Binder substitutions against a Bacillaceae PRD domain-containing protein

The target was a PRD domain-containing protein from Bacillaceae.

Target sequence: MNKDSFTEEEKKLLEKSGDVTLCIKAYEFAIKQMENEKIYMTDFQRVSLLSHISGMVYRSVTGEKLFAIDHNLFAGISNESLHIAKKIKEYIGNLPEDEIYLLSIHFENAKRNSFSKGEL

Starting binder: SREERVRRVLRRMVEAKKESPAKAQEVLREVIASDDDPDVRTLGEVAFGLVVLGGDLPERDARSQGVDV

The predicted pose of the binder on its target:
């Protein structure tokens, strides 16, 4: 996936990341990890994911810290979703462990799309 | 402040979800499109995800009183 495949709104999110190249590569990496786990997102879910990854890249580059959050809110997230989120956080680098939990919610929600038994 | 903006987004998200998941999505779409602060966007995205998941997240503290049930 390259810049030419992004909408204008998505391009703005890439620019807000502070490192467009890293943001594109992290987003492409995330798509690949989801494909490997057979997790499929709607168009909106992908935009939301890109916006989140853009924020992670920004915090990685600037060193800015995200608000403290209660990890108990994420106690029900599957290992599958956490594993994908961990890979992406490590790919971007220079981010605290909290970022894994925040990002994992996107994949956990997307699993509800892909497990509909009506897709035979 | 940033904290105030985040709390406003969270409140709007919870209220919108009570109407419908589509209303909650509209709130998040607006935040993504308009807020330059990546931390506000990130927390809006997380709030939306938690709200959409609904009651599937275990509330361990709420159930700790019933451990000896």
């Amino acid at each position: 996936m390259n810049k030419d495949s992004f909408t204008e709104e998505e391009k703005k999110l890439l620019e807000k990341s502070g490192d467009v190249t890293l943001c594109i590569k992290a987003y492409e990496f995330a798509i690949k990890q989801m494909e490997n786990e057979k997790i499929y997102m709607t168009d909106f879910q992908r935009v939301s994911l890109l916006s989140h990854i853009s924020g992670m890249v920004y915090r990685s580059v600037t060193g800015e810290k995200l608000f403290a959050i209660d990890h108990n809110l994420f106690a029900g997230i599957s290992n599958e979703s956490l594993h994908i989120a961990k890979k992406i956080k490590e790919y971007i680098g220079n981010l605290p462990e909290d970022e894994i939990y925040l990002l994992s919610i996107h994949f956990e929600n997307a699993k509800r799309n892909s497990f509909s038994k009506g897709e035979l | 402040s940033r904290e105030e903006r985040v709390r406003r987004v969270l409140r709007r998200m919870v209220e919108a979800k009570k109407e419908s998941p589509a209303k909650a999505q509209e709130v998040l779409r607006e935040v993504i499109a308009s807020d330059d602060d990546p931390d506000v966007r990130t927390l809006g995205e997380v709030a939306f995800g938690l709200v959409v998941l609904g009651g599937d997240l275990p509330e361990r503290d709420a159930r700790s009183q019933g451990v000896d049930v």

Every structure and every effect on binding described here was predicted by computation, and none was measured.

Trial 1 made R29E/V46I in the starting binder, the initial reference (the best design so far). Our model estimated that the pair greatly diminished binding. In the reference, binder Arg29 on helix 2 lay against target Phe44, and binder Val46 on helix 3 met target Phe74 and Leu102. The variant could not be placed reliably, so its contacts were unknown. Either the charge reversal or the extra bulk at a hydrophobic contact could have been responsible, and neither substitution was kept.

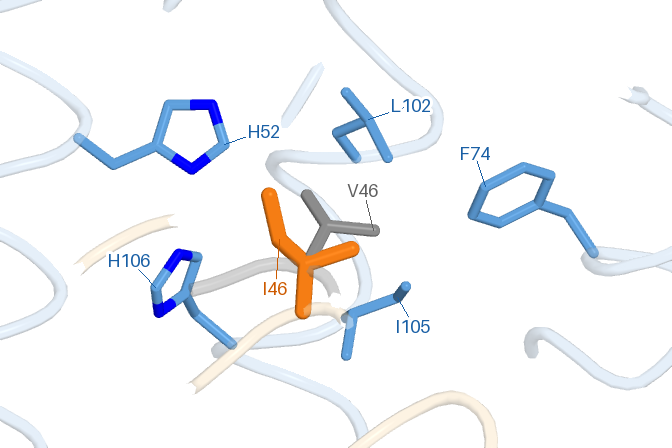
V46I is shown near target Phe74, Leu102 and Ile105, with the old side chain gray, the new one orange and target residues blue. These views use one predicted model apiece and draw its polar contacts as dashes; the description keeps to bonds found in a majority of the models.

Trial 2 tested E45N, and the complex was predicted to form far less readily. Binder Glu45, midway along helix 3, had hydrogen-bonded to target Ser51 and the backbone of His52, while resting against both residues and His106. The shorter asparagine bonded to target Ser48 and Ser51 but no longer reached His52. Hydrogen bonds from binder Arg41 to target Ser51 and from the binder's Gly49 backbone to target Asn109 also disappeared. Polarity alone was apparently insufficient here, and Glu45 stayed.

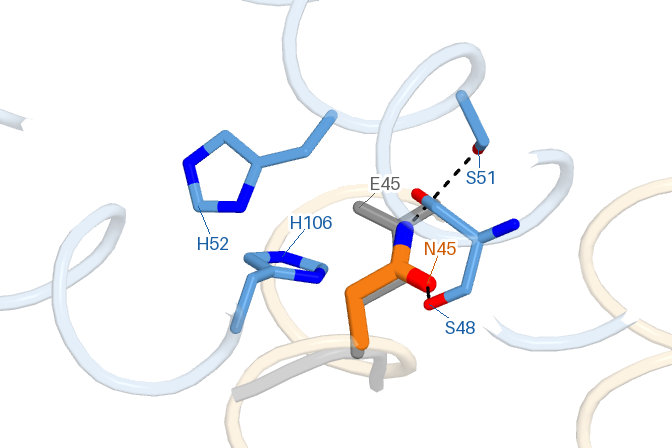
E45N is shown with target Ser48, Ser51, His52 and His106.

Trial 3 introduced D39M/L43M on helix 3. According to the prediction, this variant bound better than the reference. Binder Asp39 had formed a salt bridge with target Arg59 and touched Leu66, but it also sat near the negative charge of target Glu64. Met39 gave up the salt bridge and lay against target Leu66 and Phe67, while binder Met43 kept the Phe67 contact that leucine had made. Nearby, binder Glu45 gained a hydrogen bond to target His52, and binder Thr42 lost contact with that histidine. Less repulsion and more hydrophobic contact may explain the gain, although neither substitution was tested alone. The pair was carried forward in the new reference.

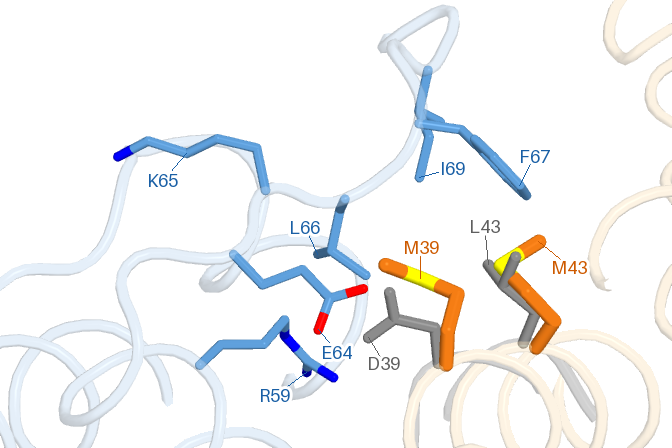
D39M/L43M is shown with target Arg59, Glu64, Leu66 and Phe67.

Trial 4 made T42E, after which the binder was expected to bind far more loosely. Binder Thr42, on helix 3, had rested against target Arg59 and hydrogen-bonded to it. Glutamate might seem a natural partner for arginine, but no dependable bound arrangement emerged. Perhaps the site had room for a small hydroxyl-bearing side chain and not for a longer, charged one. Thr42 was retained.

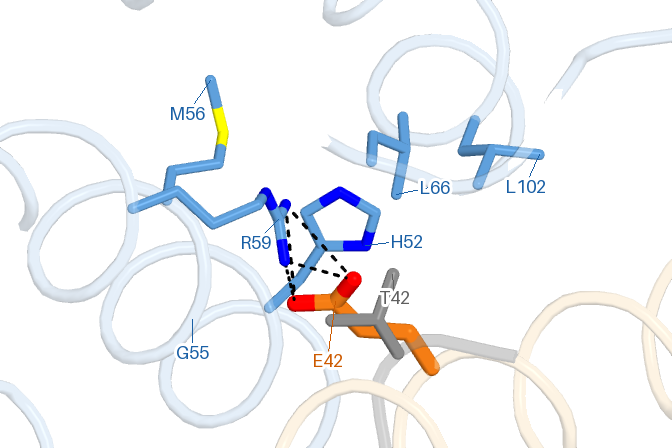
T42E is shown with target His52, Gly55, Arg59 and Leu66.

In trial 5, where I32L/L57V was made, predicted affinity fell sharply. Binder Ile32 on helix 2 had fitted against target Leu13, Ser48 and Ser51, whereas leucine only grazed Val47, Ser48 and Ser51. On helix 4, binder Leu57 had brushed target Leu73, and the shorter valine made no consistent contact. Packing thus thinned at both sites, and this trial could not apportion the loss between them. The reference was unchanged.

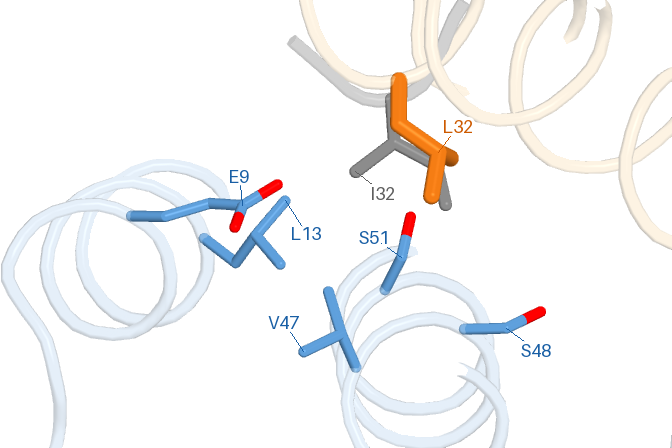
I32L is shown with target Leu13, Val47, Ser48 and Ser51.

Trial 6 tested E45T, and modelled binding held about level. Like glutamate, binder Thr45 hydrogen-bonded to target His52 and touched His106, though it exchanged the Ser51 contacts for packing against Ser48. Among other shifts, binder Arg29 gained a salt bridge with target Glu9, and binder Thr42 regained contact with target His52. Since threonine reached His52 and asparagine had not, a polar link to that residue may have mattered more than negative charge. With no clear gain, the reference kept Glu45.

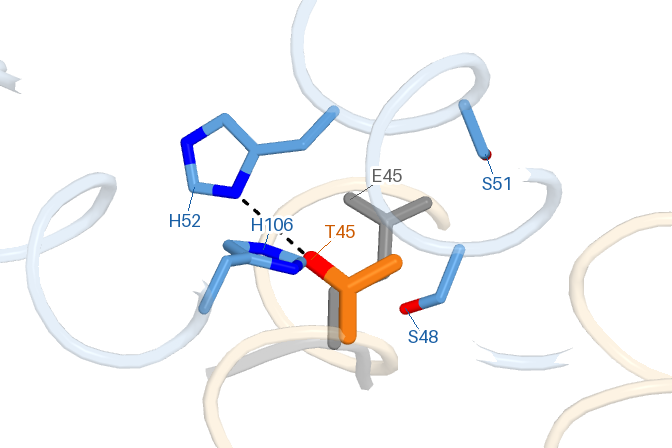
E45T is shown with target Ser48, Ser51, His52 and His106.

Trial 7 made V52L, which our model estimated left binding essentially unchanged. Binder Val52, late in helix 3, had leaned on target Asn109, and leucine did the same. The added carbon found no new partner, which suggested spare room at this position. Leucine was not adopted.

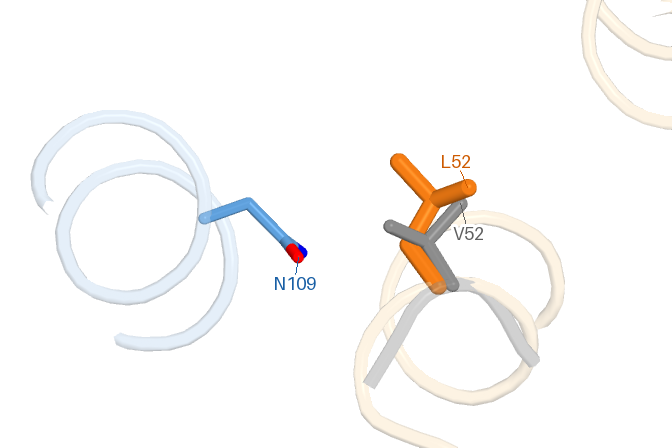
V52L is shown beside target Asn109.

Trial 8 introduced Q25E, and the complex was predicted to form about as readily as before. Binder Gln25 on helix 2 lay against target Phe44, and the similarly shaped glutamate preserved that contact, so the amide itself seemed dispensable. Binder Leu50 lost contact with target Phe74 at no evident cost. The reference kept Gln25.

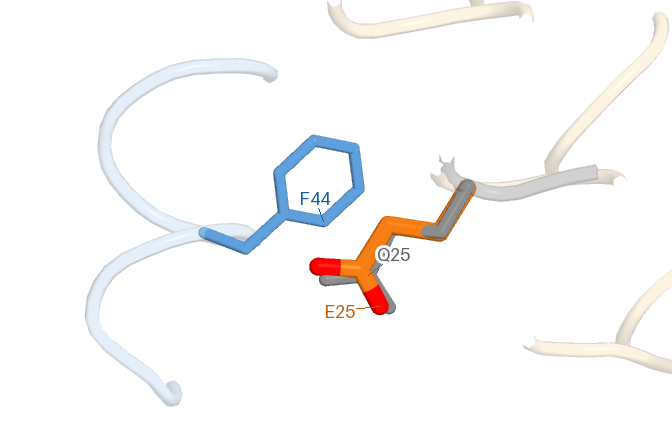
Q25E is shown beside target Phe44.

Trial 9 tested E45L. According to the prediction, this variant bound far worse than the reference. Leucine's side chain could make none of the hydrogen bonds that binder Glu45 had made with target Ser51 and His52, and the variant had no trustworthy placement on the target. This fitted the inference that the serine and histidine patch needed a polar partner. The substitution was dropped.

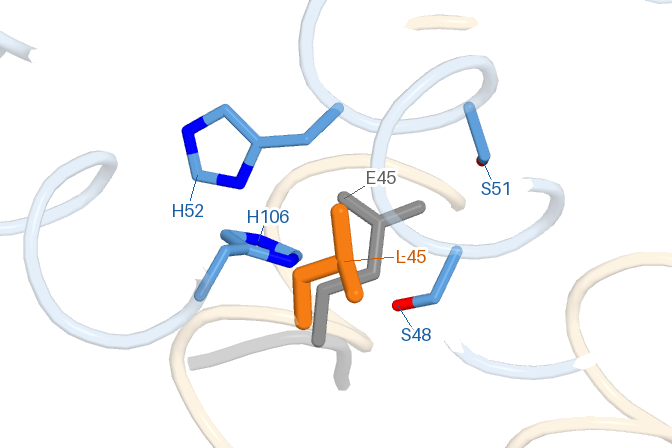
E45L is overlaid on the reference pose, with target Ser48, Ser51, His52 and His106.

After L28F in trial 10, the binder was expected to bind much more loosely. Binder Leu28 on helix 2 had touched target Phe44, and phenylalanine reached both Phe44 and Ser48. New polar links appeared elsewhere, including a salt bridge from binder Arg29 to target Glu9, but binder Ile32 lost target Ser48 and binder Leu50 lost target Phe74. The ring may have crowded helix 2, but each of those losses had been tolerated before, so the contacts did not explain so large a drop. Leu28 stayed.

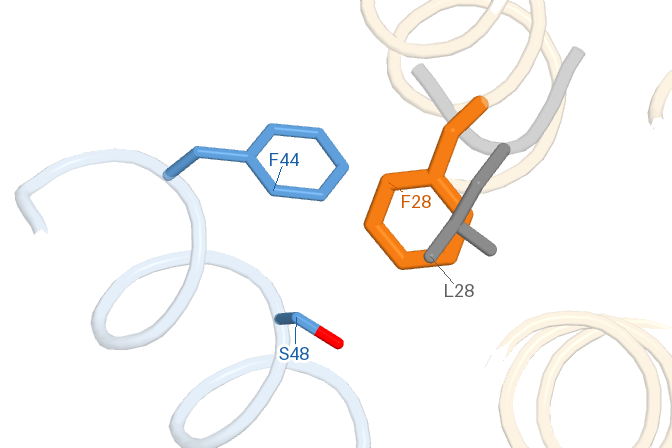
L28F is shown with target Phe44 and Ser48.

In trial 11, where E45K was made, computed affinity dropped steeply. The hydrogen bonds from binder position 45 to target Ser51 and His52 were gone, and the binder sat differently, with Lys45 bonding to the backbone of target Ala75. A long, positive side chain apparently could not use the site that had accepted glutamate and threonine. The reference stood.

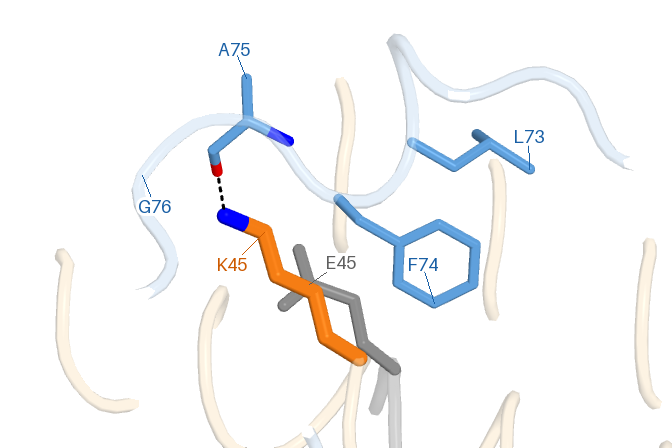
E45K is shown with target Leu73, Phe74, Ala75 and Gly76, with the reference binder overlaid on the variant's pose.

Trial 12 made V52M, and predicted binding improved. Binder Val52 had rested on target Asn109, whereas methionine only skimmed it, and the backbone of neighbouring binder Leu53 gained a hydrogen bond to target Arg112. The benefit may therefore have been indirect: unbranched, flexible methionine perhaps let the end of helix 3 settle in a way that valine and leucine did not. This variant became the reference.

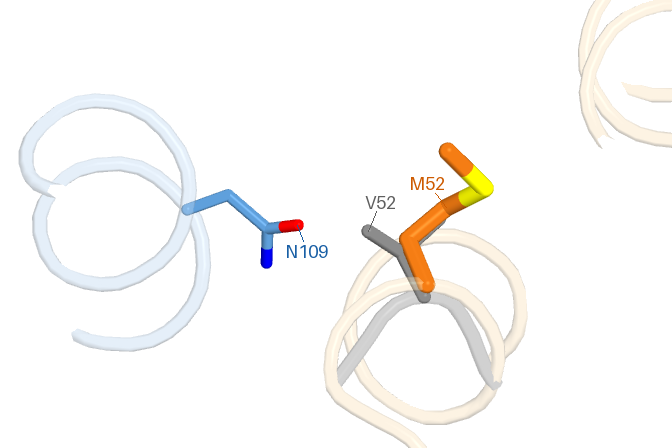
V52M is shown beside target Asn109.

Trial 13 introduced D61F on helix 4, and our model estimated that it boosted binding. Binder Asp61 had made only glancing contact with target Leu73, while phenylalanine packed against it. An aromatic ring plausibly suited this hydrophobic loop residue better than a carboxylate did. Distant contacts changed too: binder Glu3 met target Phe67, and binder Arg41 touched target Leu13 and hydrogen-bonded to Ser51, although binder Leu53 lost its packing against target Arg112. Phe61 was carried into the new reference.

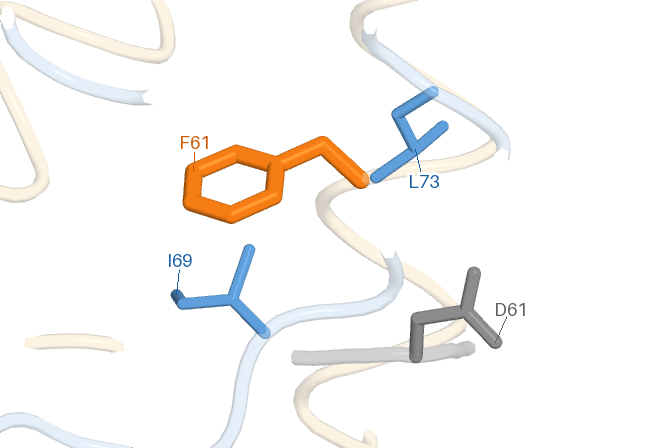
D61F is shown with target Ile69 and Leu73, with the earlier binder overlaid on the variant's pose.

Trial 14 tested Q25M, with which the complex was expected to form about as readily as with the reference. Binder Met25 lay against target Phe44, just as glutamine and glutamate had. Neutral polar, acidic and hydrophobic side chains had now all served, suggesting that the contact relied on their shared carbon stem. Gln25 remained.

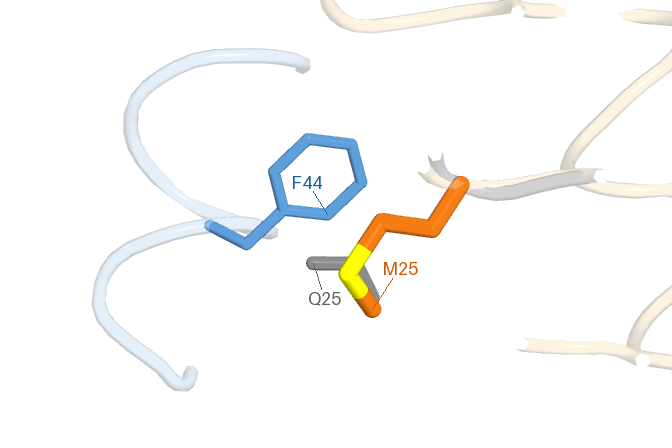
Q25M is shown beside target Phe44.

Trial 15 made L53T. According to the prediction, the variant bound much as the reference did. Binder Leu53 on helix 3 had lain across target Glu108 and Asn109. Threonine replaced that packing with a hydrogen bond to Asn109 and kept the backbone bond to target Arg112, while binder Val46 lost contact with target Ile105. The polar gain may have offset the lost packing. The substitution was not carried forward.

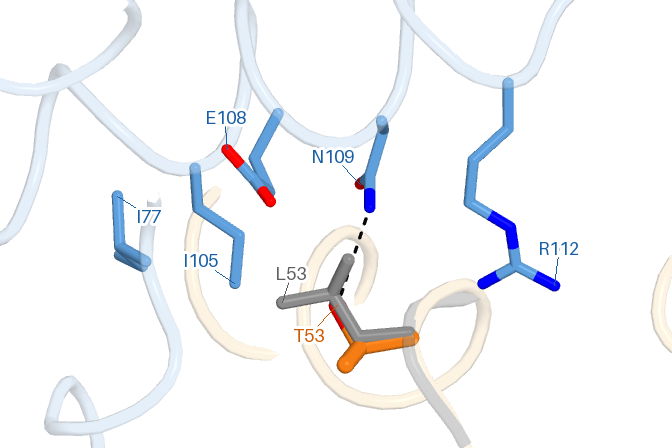
L53T is shown with target Ile105, Glu108, Asn109 and Arg112.

After I32L alone in trial 16, the binder was predicted to bind about as before. Binder Leu32 kept the contact with target Ser51 but lacked isoleucine's contacts with Leu13 and Ser48. This tolerance pointed to L57V, or the combination, as the cause of the loss in trial 5. That inference was tentative, because the reference had since acquired Met52 and Phe61, which might have cushioned the change. Ile32 stayed.

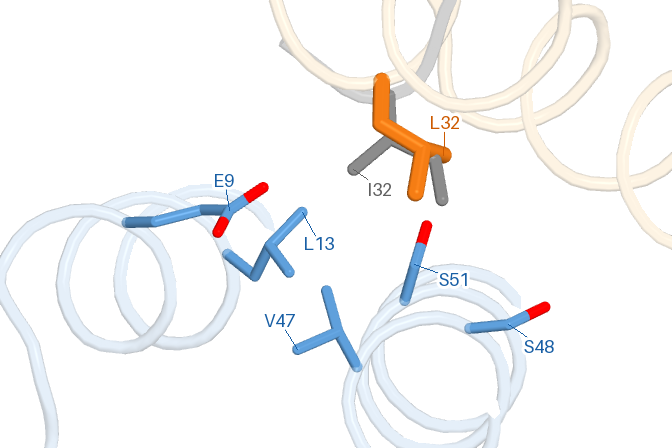
I32L is shown with target Leu13, Val47, Ser48 and Ser51.

In trial 17, where M39H was made, modelled affinity was roughly preserved. Binder Met39 had lain against target Glu64, Leu66 and Phe67. Histidine touched target Tyr58, Arg59 and Leu66 and hydrogen-bonded to Glu64, which was no longer close to the like charge of binder Asp37. Binder Thr42 and Met43 gained packing, while binder Glu45 lost its bond to the side chain of target His52 but kept the one to its backbone. Methionine and histidine seemed to offer comparable ways of covering this patch without a negative charge. Met39 was retained.

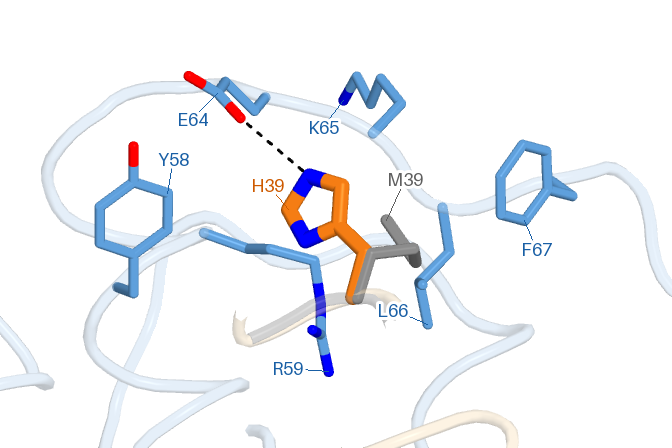
M39H is shown with target Tyr58, Arg59, Glu64, Leu66 and Phe67.

The best design overall was the variant from trial 13. It carried D39M/L43M/V52M/D61F, had a confidently modelled interface, and was predicted to bind far better than the starting binder.

Final binder: SREERVRRVLRRMVEAKKESPAKAQEVLREVIASDDDPMVRTMGEVAFGLVMLGGDLPERFARSQGVDV

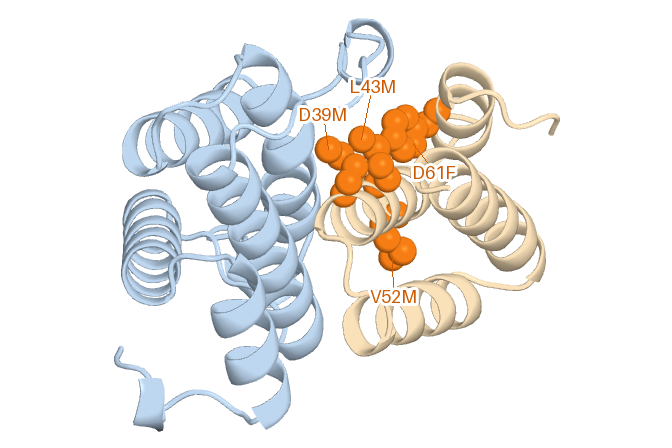
The whole final complex is shown with the target pale blue, the binder pale orange and the side chains that differ from the start as orange spheres.

Taken together, the predictions favored a binder whose helix 3 set a polar centre between hydrophobic contacts. At the centre, binder Thr42 met target Arg59, and glutamate or threonine at binder position 45 hydrogen-bonded to target His52. On one side, methionines at binder positions 39 and 43 covered target Leu66 and Phe67, with histidine an alternative at 39. On the other, binder Val46 met target Phe74, Leu102 and Ile105. Methionine was preferred at binder position 52, where the backbone bonded to target Arg112, and phenylalanine at 61, against target Leu73. On helix 2, binder Leu28 suited target Phe44, while binder positions 25, 32 and 53 each tolerated the single substitutions tried.

The predictions argued against asparagine, leucine or lysine at binder position 45, glutamate at 42 and phenylalanine at 28. They also disfavored R29E/V46I and I32L/L57V, though only as pairs. The favored designs kept the polar centre intact and offered hydrophobic side chains, in place of aspartates, to the target's hydrophobic loop residues.